# An Antibody Fv on a DUF3019 Domain from Spongiibacter

## The target and its site

The target is a DUF3019 domain-containing protein from the bacterium Spongiibacter, and the chain used here may be only one domain of it. DUF marks a domain of unknown function.

Target: MKAVMATKVLIGCLSVSAWCYGAEPEQCLNWTVETHNSASKASSCAYYMRDKVSTRFLVQNQCESRVSGVFSYTREDAVRPLSVQAFDVEPGEVEEVANPCDEAGDWRIQVSQVSY

The binder is an antibody Fv, VH paired with VL, numbered sequentially along each chain.

Starting design, VH and VL: VH: QVQLQESGPGLVKPSETLSLTCTVSGGSISNSNYSWGWIRQPPGKGLEWIGSINGNGNTKYNPSLKSRVTISVDTSKNQFSLKMNSMTAADTAVYYCARREISQFWFGTDEGPKGLDYWGQGTLVTVSS VL: QSALTQPPSVSGAPGQRVAISCTGSSANIGGDYAVHWYQQLPRTAPKLLIYGNTNRASGVPDRFSGSQSGTSASLVITGLQPEDEADYFCQSYDDSLKARVFGTGTKVTVL

This is the structural model for those sequences.
């Protein structure tokens, strides 16, 4: 019958990057943070690291499309990231983006470049 | 607004254990965006970090004190506590509790590490026979 | 011996500029660990002034500024006022000590 032609004002998106910065995909990602001791099978810490915890960062894509982005984690007191990792998650899927081991799990994290 | 208040004895005998409690109001101690610390200041001297605990109960300690320090939380009372064994005259100080923000997820530029943004008024602990 | 060293005192007349240095090492400031600054008025708890090297805490006047270069940091107070008379402490993390560390402290006197 009729094609729905959405005439989009894309200039604002490209110029301001608010739309393209993933306002929509960020809203349908569900992040989970799990803390595990060295005895747990989910832990990234070696068994002998009894004073350490692993911090497992999970993302579930609750969007209707594939979502990609960048995940970084930084030591609590440091300025620059210790690790910067890409993620790419199919609709409905859950991905472990990182699982670092340290004393208390007080990581500073940043998610960026989230897009369809 | 978040407020912190130290409580405990002002006088401790040598070799005994100090026990202090910090009561948090205006916010939840179990909020994963914060950690809660103990800092001390001997009279007329500088500040020393003792340790901290986060909302999940995980601790960090100053290694110079770790053998005799325990920090714990009581979420039902919205409190965290310091125990320090084997007190000596050198441990005479004003003891402060304080909060630090831990930012976990955000977009844009990381603002960097945060400082200790809320402090209790402090409590003087004297170690004397 | 302290991981972060500050001058014991600095002074200035009202309206003048004072600078407080915080000298560290590659184990702390030079190792990518941020510097925070605290003001301690007489007989009170410390108050956060600057966090993350350069950011002013909420309610802190813009006459307070922080900077970091190499293994050192600096707190600058411009337009010095009588209420700025206090002790000032820097703070960072030291990776060799595995501890958060405070500077030796600087007393600011307003003449």
């Amino acid at each position: 019958m009729k094609a729905v032609m959405a005439t989009k004002v894309l200039i604002g998106c490209l110029s301001v990057s608010a739309w393209c910065y993933g306002a929509e995909p960020e809203q349908c990602l569900n992040w989970t943070v799990e803390t595990h001791n060295s005895a747990s099978k989910a832990s990234s810490c070696a068994y002998y690291m009894r004073d350490k915890v692993s911090t497992r960062f999970l993302v579930q894509n609750q969007c209707e499309s594939r979502v990609s982005g960048v995940f970084s984690y930084t030591r609590e007191d440091a300025v620059r990231p210790l690790s910067v990792q890409a993620f790419d998650v199919e609709p409905g899927e859950v991905e472990e983006v990182a699982n670092p081991c340290d004393e208390a799990g007080d990581w500073r994290i940043q998610v960026s470049q989230v897009s369809y | 607004q978040v407020q912190l208040q130290e409580s405990g004895p002002g006088l401790v005998k040598p070799s005994e254990t100090l026990s202090l409690t910090c009561t948090v109001s205006g916010g939840s101690i179990s909020n994963s965006n914060y950690s809660w610390g103990w800092i001390r200041q001997p009279p007329g001297k500088g500040l020393e970090w003792i340790g901290s605990i986060n909302g999940n109960g995980n601790t960090k300690y100053n290694p110079s004190l770790k053998s005799r320090v325990t920090i714990s939380v009581d979420t039902s009372k919205n409190q965290f506590s310091l125990k320090m064994n084997s007190m000596t005259a050198a441990d005479t100080a004003v003891y402060y509790c304080a909060r630090r923000e831990i930012s976990q997820f955000w977009f844009g530029t990381d603002e960097g590490p945060k400082g200790l943004d809320y402090w209790g008024q402090g409590t003087l602990v004297t170690v004397s026979s | 011996q302290s991981a972060l060293t500050q001058p014991p005192s600095v002074s200035g007349a009202p309206g003048q500029r004072v600078a407080i240095s915080c000298t560290g090492s590659s184990a702390n400031i030079g190792g990518d660990y941020a510097v925070h600054w605290y003001q301690q008025l007489p007989r009170t708890a410390p108050k956060l002034l600057i966090y993350g090297n350069t950011n002013r805490a909420s309610g802190v006047p813009d006459r307070f500024s922080g900077s970091q270069s190499g293994t050192s940091a600096s707190l600058v107070i411009t337009g010095l006022q009588p209420e700025d008379e206090a002790d000032y402490f820097c703070q960072s993390y030291d990776d060799s000590l595995k501890a958060r560390v405070f500077g030796t402290g600087t007393k600011v006197t307003v003449l």

The site combines three surfaces. A greasy patch is built from Trp31, Val33, Phe57, Phe71, Ile109 and Val111. Beside it lie acidic residues, Glu76, Asp77 and Asp106, with Arg108 close by. The third surface is the stretch from Ala78 to Leu82, which faces VL. In the starting design, CDR-H3 covered the first two and CDR-L1 the third. Every structure and outcome below is a prediction drawn from modelled interfaces; nothing was measured.

## The middle of CDR-H3 and the first turn of CDR-L1

Trial 1 combined VH Asn54Asp/Ser103Thr/Gln104Leu/Trp106Phe. Asn54 hydrogen-bonded to Asp106 and the backbone of Ala104, Ser103 made only glancing contact, Gln104 packed on Ile109, and Trp106 covered Arg108, Ile109 and Gln110 while pairing with Val111 through its backbone. Set against the working design, the set was predicted to be equivalent, so the start stayed in place. Asp54 lost its contacts, plausibly because it shares a negative charge with Asp106. Leu104 and Phe106 both gained backbone pairing with Ile109, and VH Lys60 formed a salt bridge with Asp106.

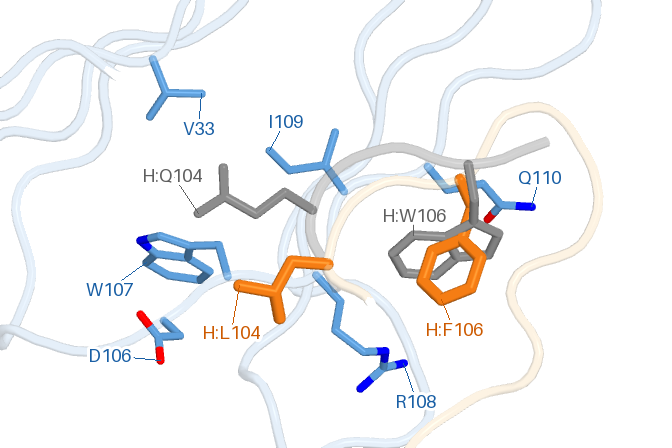
Close-up of VH Trp106Phe and Gln104Leu near target Val33, Asp106, Trp107, Arg108, Ile109 and Gln110, with the old side chains gray, the new ones orange and the target blue. In every panel, a dashed line is a polar contact in that particular model; only those that persist from model to model count as bonds in the text.

Trial 2 joined VH Pro113Phe to VL Asp32Ser. Pro113 packed against Asp77, Ala78, Val79 and Arg108. Asp32 paired with Val79 through its backbone and made a salt bridge with Arg80. Relative to the working design, the two replacements were predicted to make a far poorer binder, and neither was kept. The model could not settle on a placement, so there were no new contacts to read. The bulk of phenylalanine where proline fitted closely is one possible reason, but the trial does not separate the two changes.

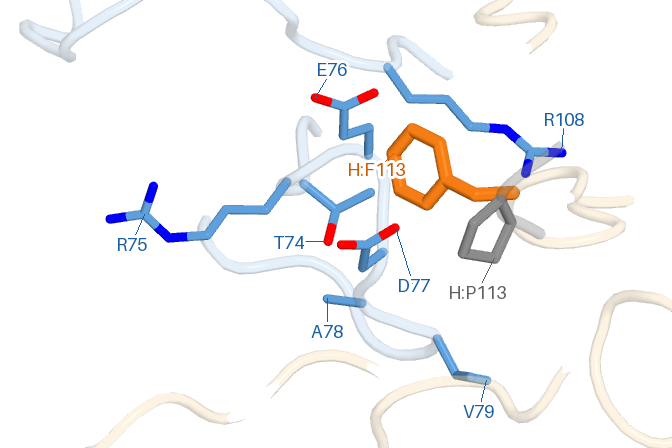
Close-up of VH Pro113Phe with target Thr74, Arg75, Glu76, Asp77, Ala78, Val79 and Arg108.

Trial 3 brought together VH Ile102Gly/Gln104Arg/Trp106Ser and VL Lys98Arg. Ile102 packed on Glu76 and Asp106, Gln104 on Ile109, and Trp106 on Arg108, Ile109 and Gln110; Lys98 had no lasting contact. With these replacements, the binder was predicted to hold the target more firmly, and all four were carried forward. Ser106 paired with both Ile109 and Val111 through its backbone, Arg104 paired with Ile109 in the same way, and Lys60 bridged to Asp106. Because position 106 works through its backbone, a small side chain may be enough there. The credit belongs to the set.

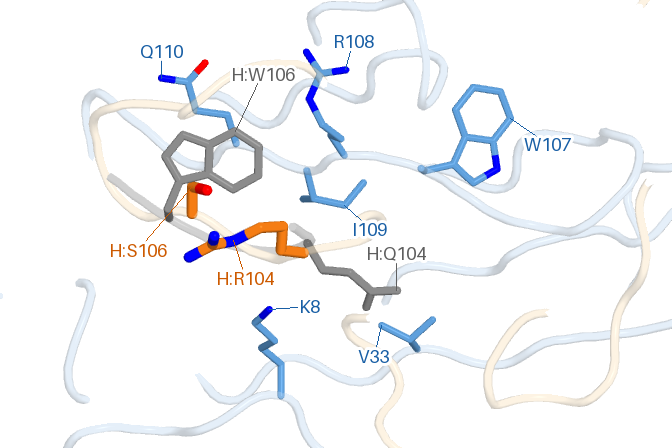
Close-up of VH Trp106Ser and Gln104Arg with target Lys8, Val33, Trp107, Arg108, Ile109 and Gln110.

## The Arg108 contact and the greasy patch

Trial 4 paired VH Asp110Tyr with VL Tyr33Arg/Tyr93Leu. Asp110 held Arg108 in a salt bridge and also packed on Gln110, Tyr33 lay on Asp77 and Ala78, and Tyr93 on Asp77. Making these replacements was predicted to send binding sharply down, and the working design stood. No dependable arrangement emerged from the model. Tyrosine cannot supply the negative charge that faced Arg108, which may be part of the cause, though the VL changes could also have contributed.

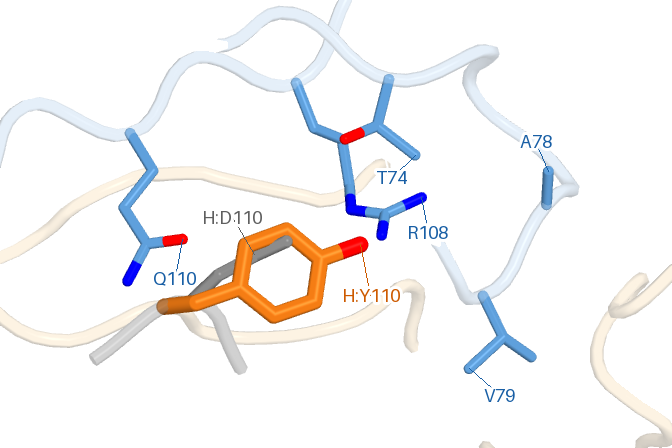
Close-up of VH Asp110Tyr, laid onto the earlier design's pose, with target Thr74, Ala78, Val79, Arg108 and Gln110.

Trial 5 evaluated VH Ser35Val/Phe105Tyr. Ser35 merely brushed Glu76, while Phe105 sat in the greasy patch against Trp31, Phe71, Ile109 and Val111. The resulting binder was predicted to be looser than the working design, which was retained. Tyr105 packed on Val33, Phe57 and Ile109 instead, and the Lys60 contacts with Asp106 disappeared. The added hydroxyl probably suits so hydrophobic a patch poorly.

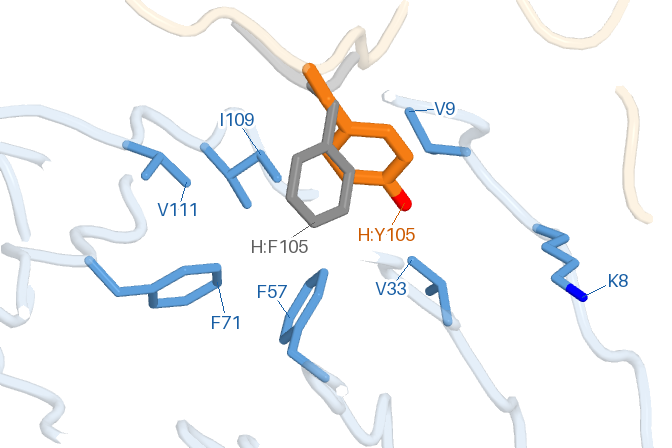
Close-up of VH Phe105Tyr with target Lys8, Val9, Val33, Phe57, Phe71, Ile109 and Val111.

Trial 6 made VH Ser103Thr/Gly108Glu/Asp110Asn with VL Ala34Ile. Ser103 packed on Asp106 and Trp107 and hydrogen-bonded to the backbone of Trp107. Gly108 used its own backbone to reach Gln110 and Val111, Asp110 bridged to Arg108, and Ala34 paired with Asp77 through its backbone. Measured against the working design, the modelled verdict was much worse, and nothing was kept. Ile34 added packing on Asp77, Ala78 and Val79, but Glu108 lost its contacts and Asn110 hydrogen-bonded only to Gln110. Asparagine is neutral, so losing the charge pair with Arg108 is a likely contributor.

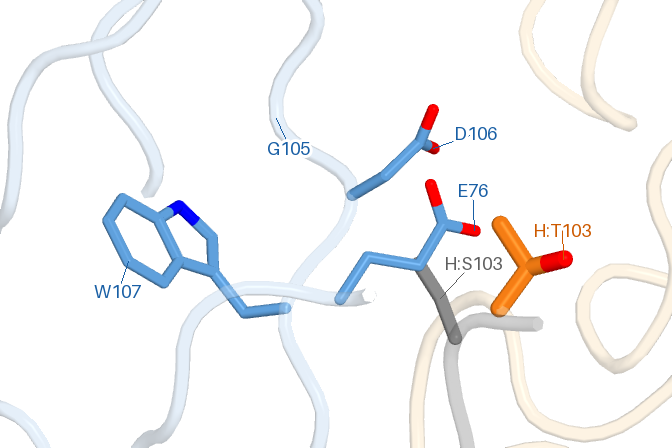
Close-up of VH Ser103Thr with target Glu76, Gly105, Asp106 and Trp107.

Trial 7 set VH Arg104Phe/Pro113Lys beside VL Asp32Gly. Arg104 paired with Ile109 through its backbone, Pro113 packed on Asp77, Ala78 and Arg108, and Asp32 touched Val79 and Arg80 through both backbone and side chain. Next to the working design, this was predicted to be a far poorer binder, so the earlier residues stayed. With no trustworthy placement, the contacts cannot say which replacement did the harm.

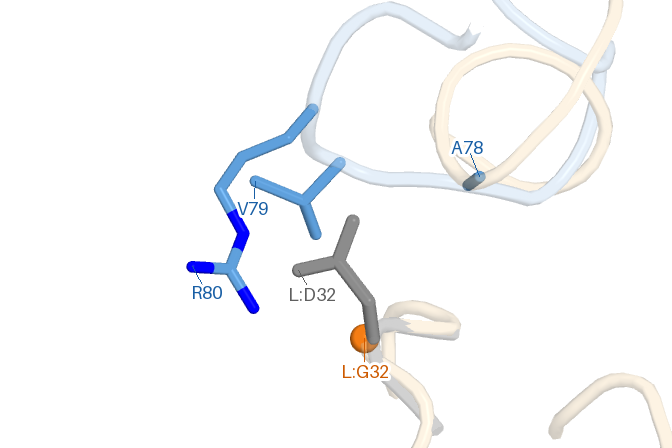
Close-up of VL Asp32Gly, laid onto the earlier design's pose, with target Ala78, Val79 and Arg80.

Trial 8 altered four neighbours at once, VH Arg104Asn/Phe105Leu/Ser106Ala/Gly108Asp. Arg104 and Ser106 paired with the target strand through their backbones, Phe105 filled the greasy patch, and Gly108 bonded to Gln110 and Val111. With the four in place, the binder was predicted to hold the target less firmly, and the working design remained. Leu105 reached only Trp31 and Ile109, Ala106 kept just the Val111 pairing, and Asp108 ended near the like-charged Glu26. Leucine is smaller than phenylalanine and not aromatic, so it probably filled the patch less well, although the other changes are not excluded.

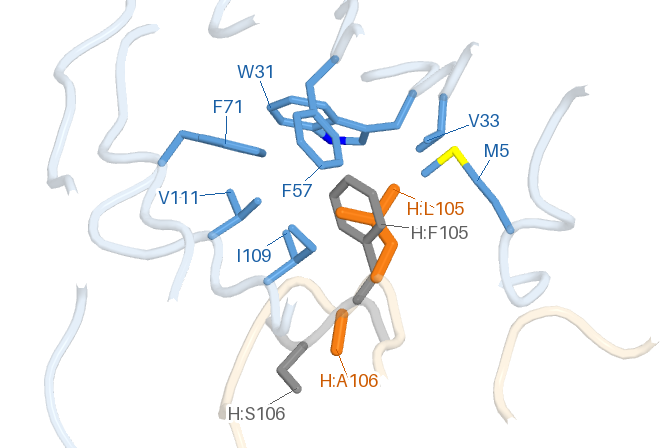
Close-up of VH Phe105Leu and Ser106Ala with target Met5, Trp31, Val33, Phe57, Phe71, Ile109 and Val111.

Trial 9 tried VH Ser103Lys/Phe105Trp. Ser103 still contacted Asp106 and Trp107, and Phe105 still packed on Trp31, Phe71, Ile109 and Val111. Making this pair of replacements was predicted to raise binding, and both entered the working design. Trp105 spread over Trp31, Val33, Phe57, Phe71, Ile109 and Val111, and Arg104 gained a salt bridge with Asp106. Lys103 only grazed Arg108, and Asn54 lost its hydrogen bonds. The larger aromatic surface probably suits the patch, though Lys103 was not tested apart from it.

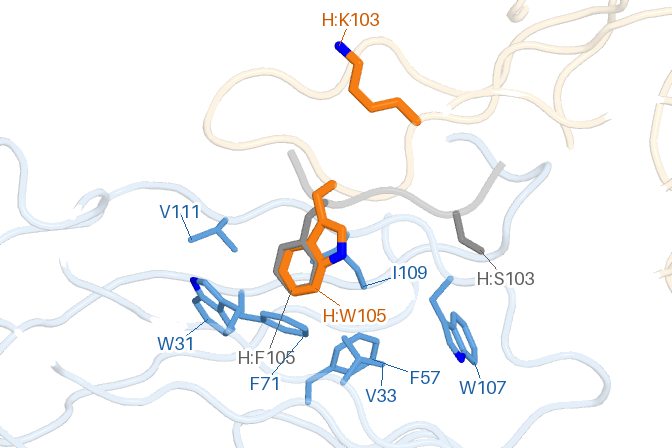
Close-up of VH Phe105Trp and Ser103Lys with target Trp31, Val33, Phe57, Phe71, Trp107, Ile109 and Val111.

## CDR-L1, CDR-H2 and the Pro113 corner

Trial 10 evaluated VH Asn58Ser with VL Asp32Asn. Asn58 had no lasting contact, while Asp32 paired with Val79 through its backbone and hydrogen-bonded to the backbones of Val79 and Arg80. The resulting binder was predicted to be as tight as the working design, which was left unchanged. Asn32 kept the Val79 pairing and the bond to the backbone of Arg80. Asparagine is similar in size and still polar, so a negative charge seems unnecessary at this position.

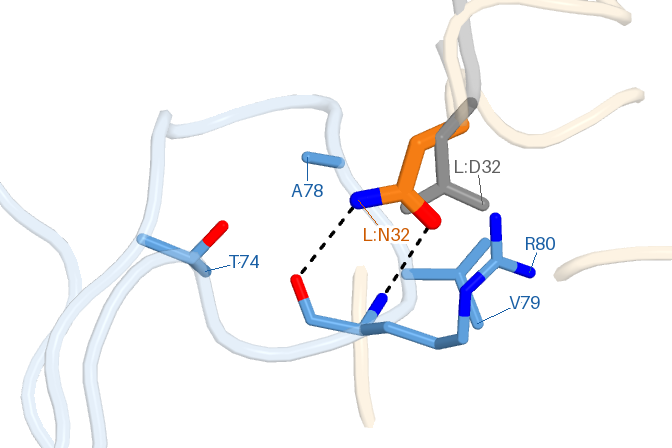
Close-up of VL Asp32Asn with target Thr74, Ala78, Val79 and Arg80.

Trial 11 combined VH Lys60Tyr with VL Asp32Leu. Lys60 made salt bridges with Glu76 and Asp106, and Asp32 had the contacts just described. Compared with the working design, the prediction was equivalent, and neither replacement was adopted. Tyr60 hydrogen-bonded to Asp106, as did Asn54, Asn56 and Asn58. Leu32 packed on Arg80 and Leu82, but Ala34 lost its pairing with Asp77. Those new hydrogen bonds may have offset the lost charge of Lys60.

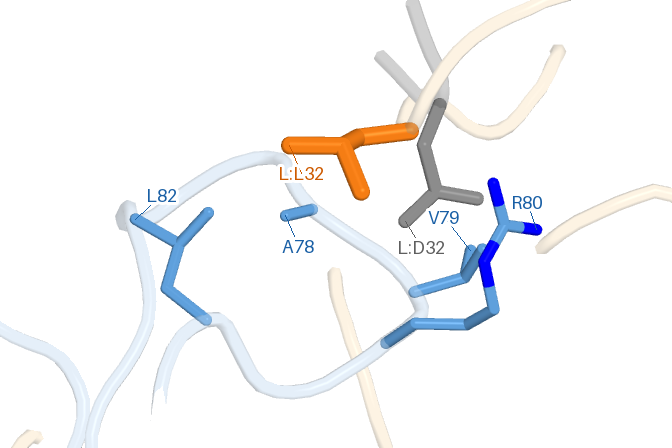
Close-up of VL Asp32Leu with target Ala78, Val79, Arg80 and Leu82.

Trial 12 introduced VH Arg104Glu/Ser106Glu/Gly112Phe and VL Asn53Glu. Arg104 bridged to Asp106 and paired with Ile109, Ser106 paired with Ile109 and Val111, and Gly112 and Asn53 were only marginally in contact. Relative to the working design, the set was predicted to make a far poorer binder and was dropped. The model gave no reliable interface. Glu104 would place a negative charge near Asp106, which may have contributed, but the four changes cannot be separated.

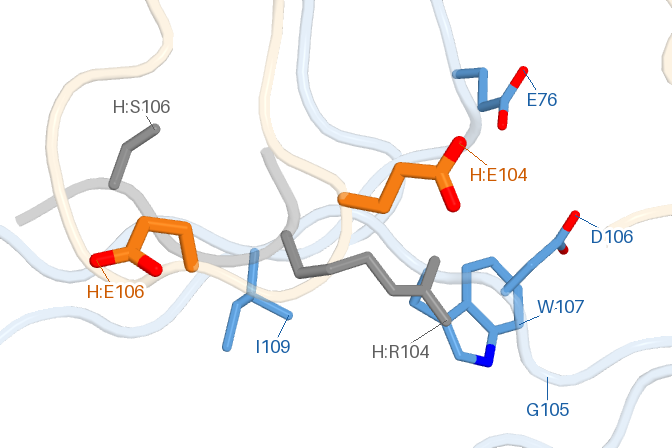
Close-up of VH Arg104Glu and Ser106Glu with target Glu76, Gly105, Asp106, Trp107 and Ile109.

Trial 13 put VH Pro113Lys with VL Gly31Ala. Pro113 packed on Asp77 and Ala78, and Gly31 had no steady contact. With both, the binder was predicted to hold the target much less firmly, and the working design was kept. Lys113 packed on Ala78 and Val79, yet Asp110 lost its contacts with Arg108 and Gln110. A second positive charge near Arg108 may have disturbed that pairing.

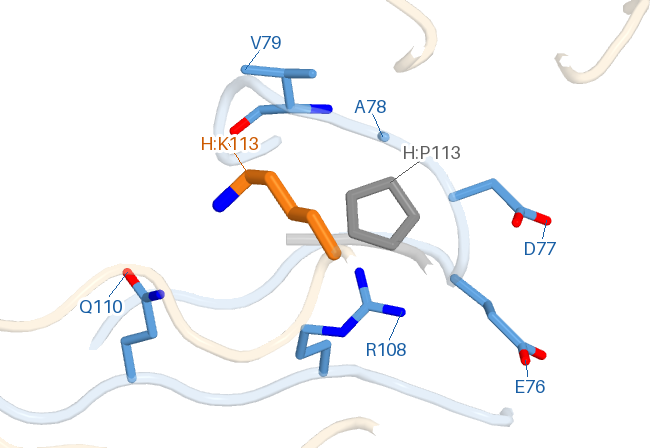
Close-up of VH Pro113Lys with target Glu76, Asp77, Ala78, Val79, Arg108 and Gln110.

Trial 14 joined VH Asn58Ser/Gly102Ile to VL Asp32Met. Asn58 and Gly102 had no lasting contact, while Asp32 held Val79 and Arg80. With these replacements made, binding was predicted to go up, and all three were carried forward. Ile102 packed on Glu76. Met32 kept its backbone pairing with Val79 and packed on Ala78, Arg80 and Leu82, and Arg100 of VH gained a salt bridge with Asp77. The extra hydrophobic contact may help, but the trial does not show which replacement mattered.

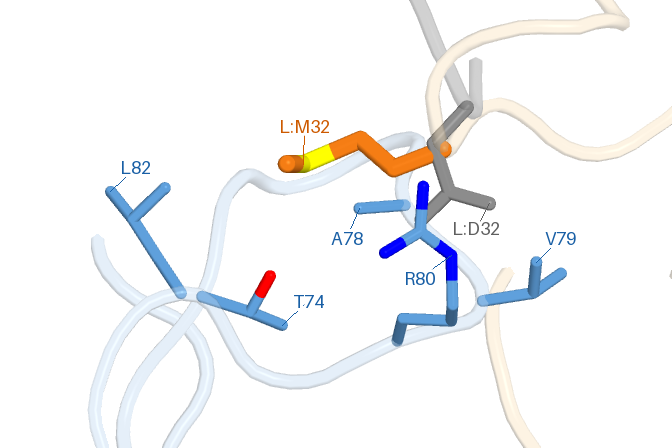
Close-up of VL Asp32Met with target Thr74, Ala78, Val79, Arg80 and Leu82.

Trial 15 evaluated VH Gly108Val/Pro113Lys. Gly108 bonded to Gln110 and Val111 through its backbone, and Pro113 packed on Asp77, Ala78 and Val79. The resulting binder was predicted to be far looser than the working design, so both residues stayed as they were. No confident arrangement was available to explain it. Valine adds bulk where glycine had none, a possible factor alongside the lysine.

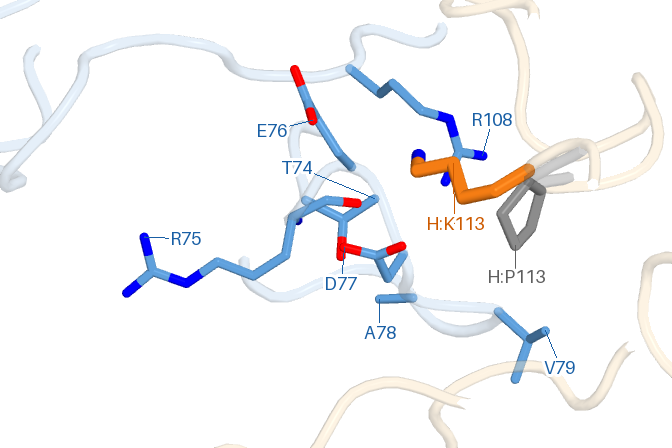
Close-up of VH Pro113Lys, laid onto the earlier design's pose, with target Thr74, Arg75, Glu76, Asp77, Ala78, Val79 and Arg108.

## The finished interface

The best design was the one from trial 14, predicted to bind far better than the start. It differs by VH Asn58Ser/Ser103Lys/Gln104Arg/Phe105Trp/Trp106Ser and VL Asp32Met/Lys98Arg; Ile102 is back to its original identity.

Final design, VH and VL: VH: QVQLQESGPGLVKPSETLSLTCTVSGGSISNSNYSWGWIRQPPGKGLEWIGSINGNGSTKYNPSLKSRVTISVDTSKNQFSLKMNSMTAADTAVYYCARREIKRWSFGTDEGPKGLDYWGQGTLVTVSS VL: QSALTQPPSVSGAPGQRVAISCTGSSANIGGMYAVHWYQQLPRTAPKLLIYGNTNRASGVPDRFSGSQSGTSASLVITGLQPEDEADYFCQSYDDSLRARVFGTGTKVTVL

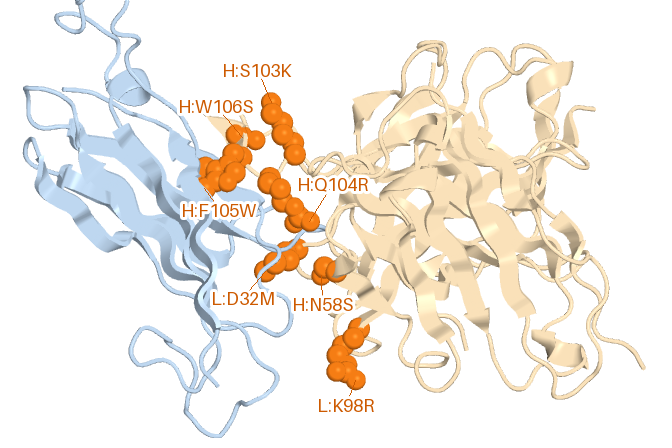
The whole final complex, with the target pale blue, the binder pale orange and the side chains that differ from the start shown as orange spheres.

## What this target wants from a binder

The predictions favor a large, flat aromatic at VH 105, over the patch of Trp31, Val33, Phe57, Phe71, Ile109 and Val111. Tryptophan came in with a gain, while tyrosine and leucine came in with losses, always beside other changes.

Around it, CDR-H3 should keep its backbone pairing with Ile109 and Val111. Serine serves at 106, and glycine looks best kept at 108, where glutamate, aspartate and valine all appeared in weaker sets.

Charge should complement the target. Arg100 and Lys60 of VH and Arg100 of VL face Glu76, Asp77 or Asp106, and Arg104 belongs to the same group, though tyrosine at 60 was tolerated in its one trial. Asp110 should stay acidic opposite Arg108, since both sets that replaced it fell far behind.

Pro113 is best left alone: every set that changed it, to phenylalanine or lysine, was predicted to be far worse. At VL 32, asparagine, leucine and methionine were all compatible with good predicted binding, whereas serine and glycine appeared only in failing sets that also changed Pro113, so their own effect is unknown. Tyr33 and Tyr93 of VL, which pack on Asp77, are sensibly kept, though they were tested only together with the loss of Asp110.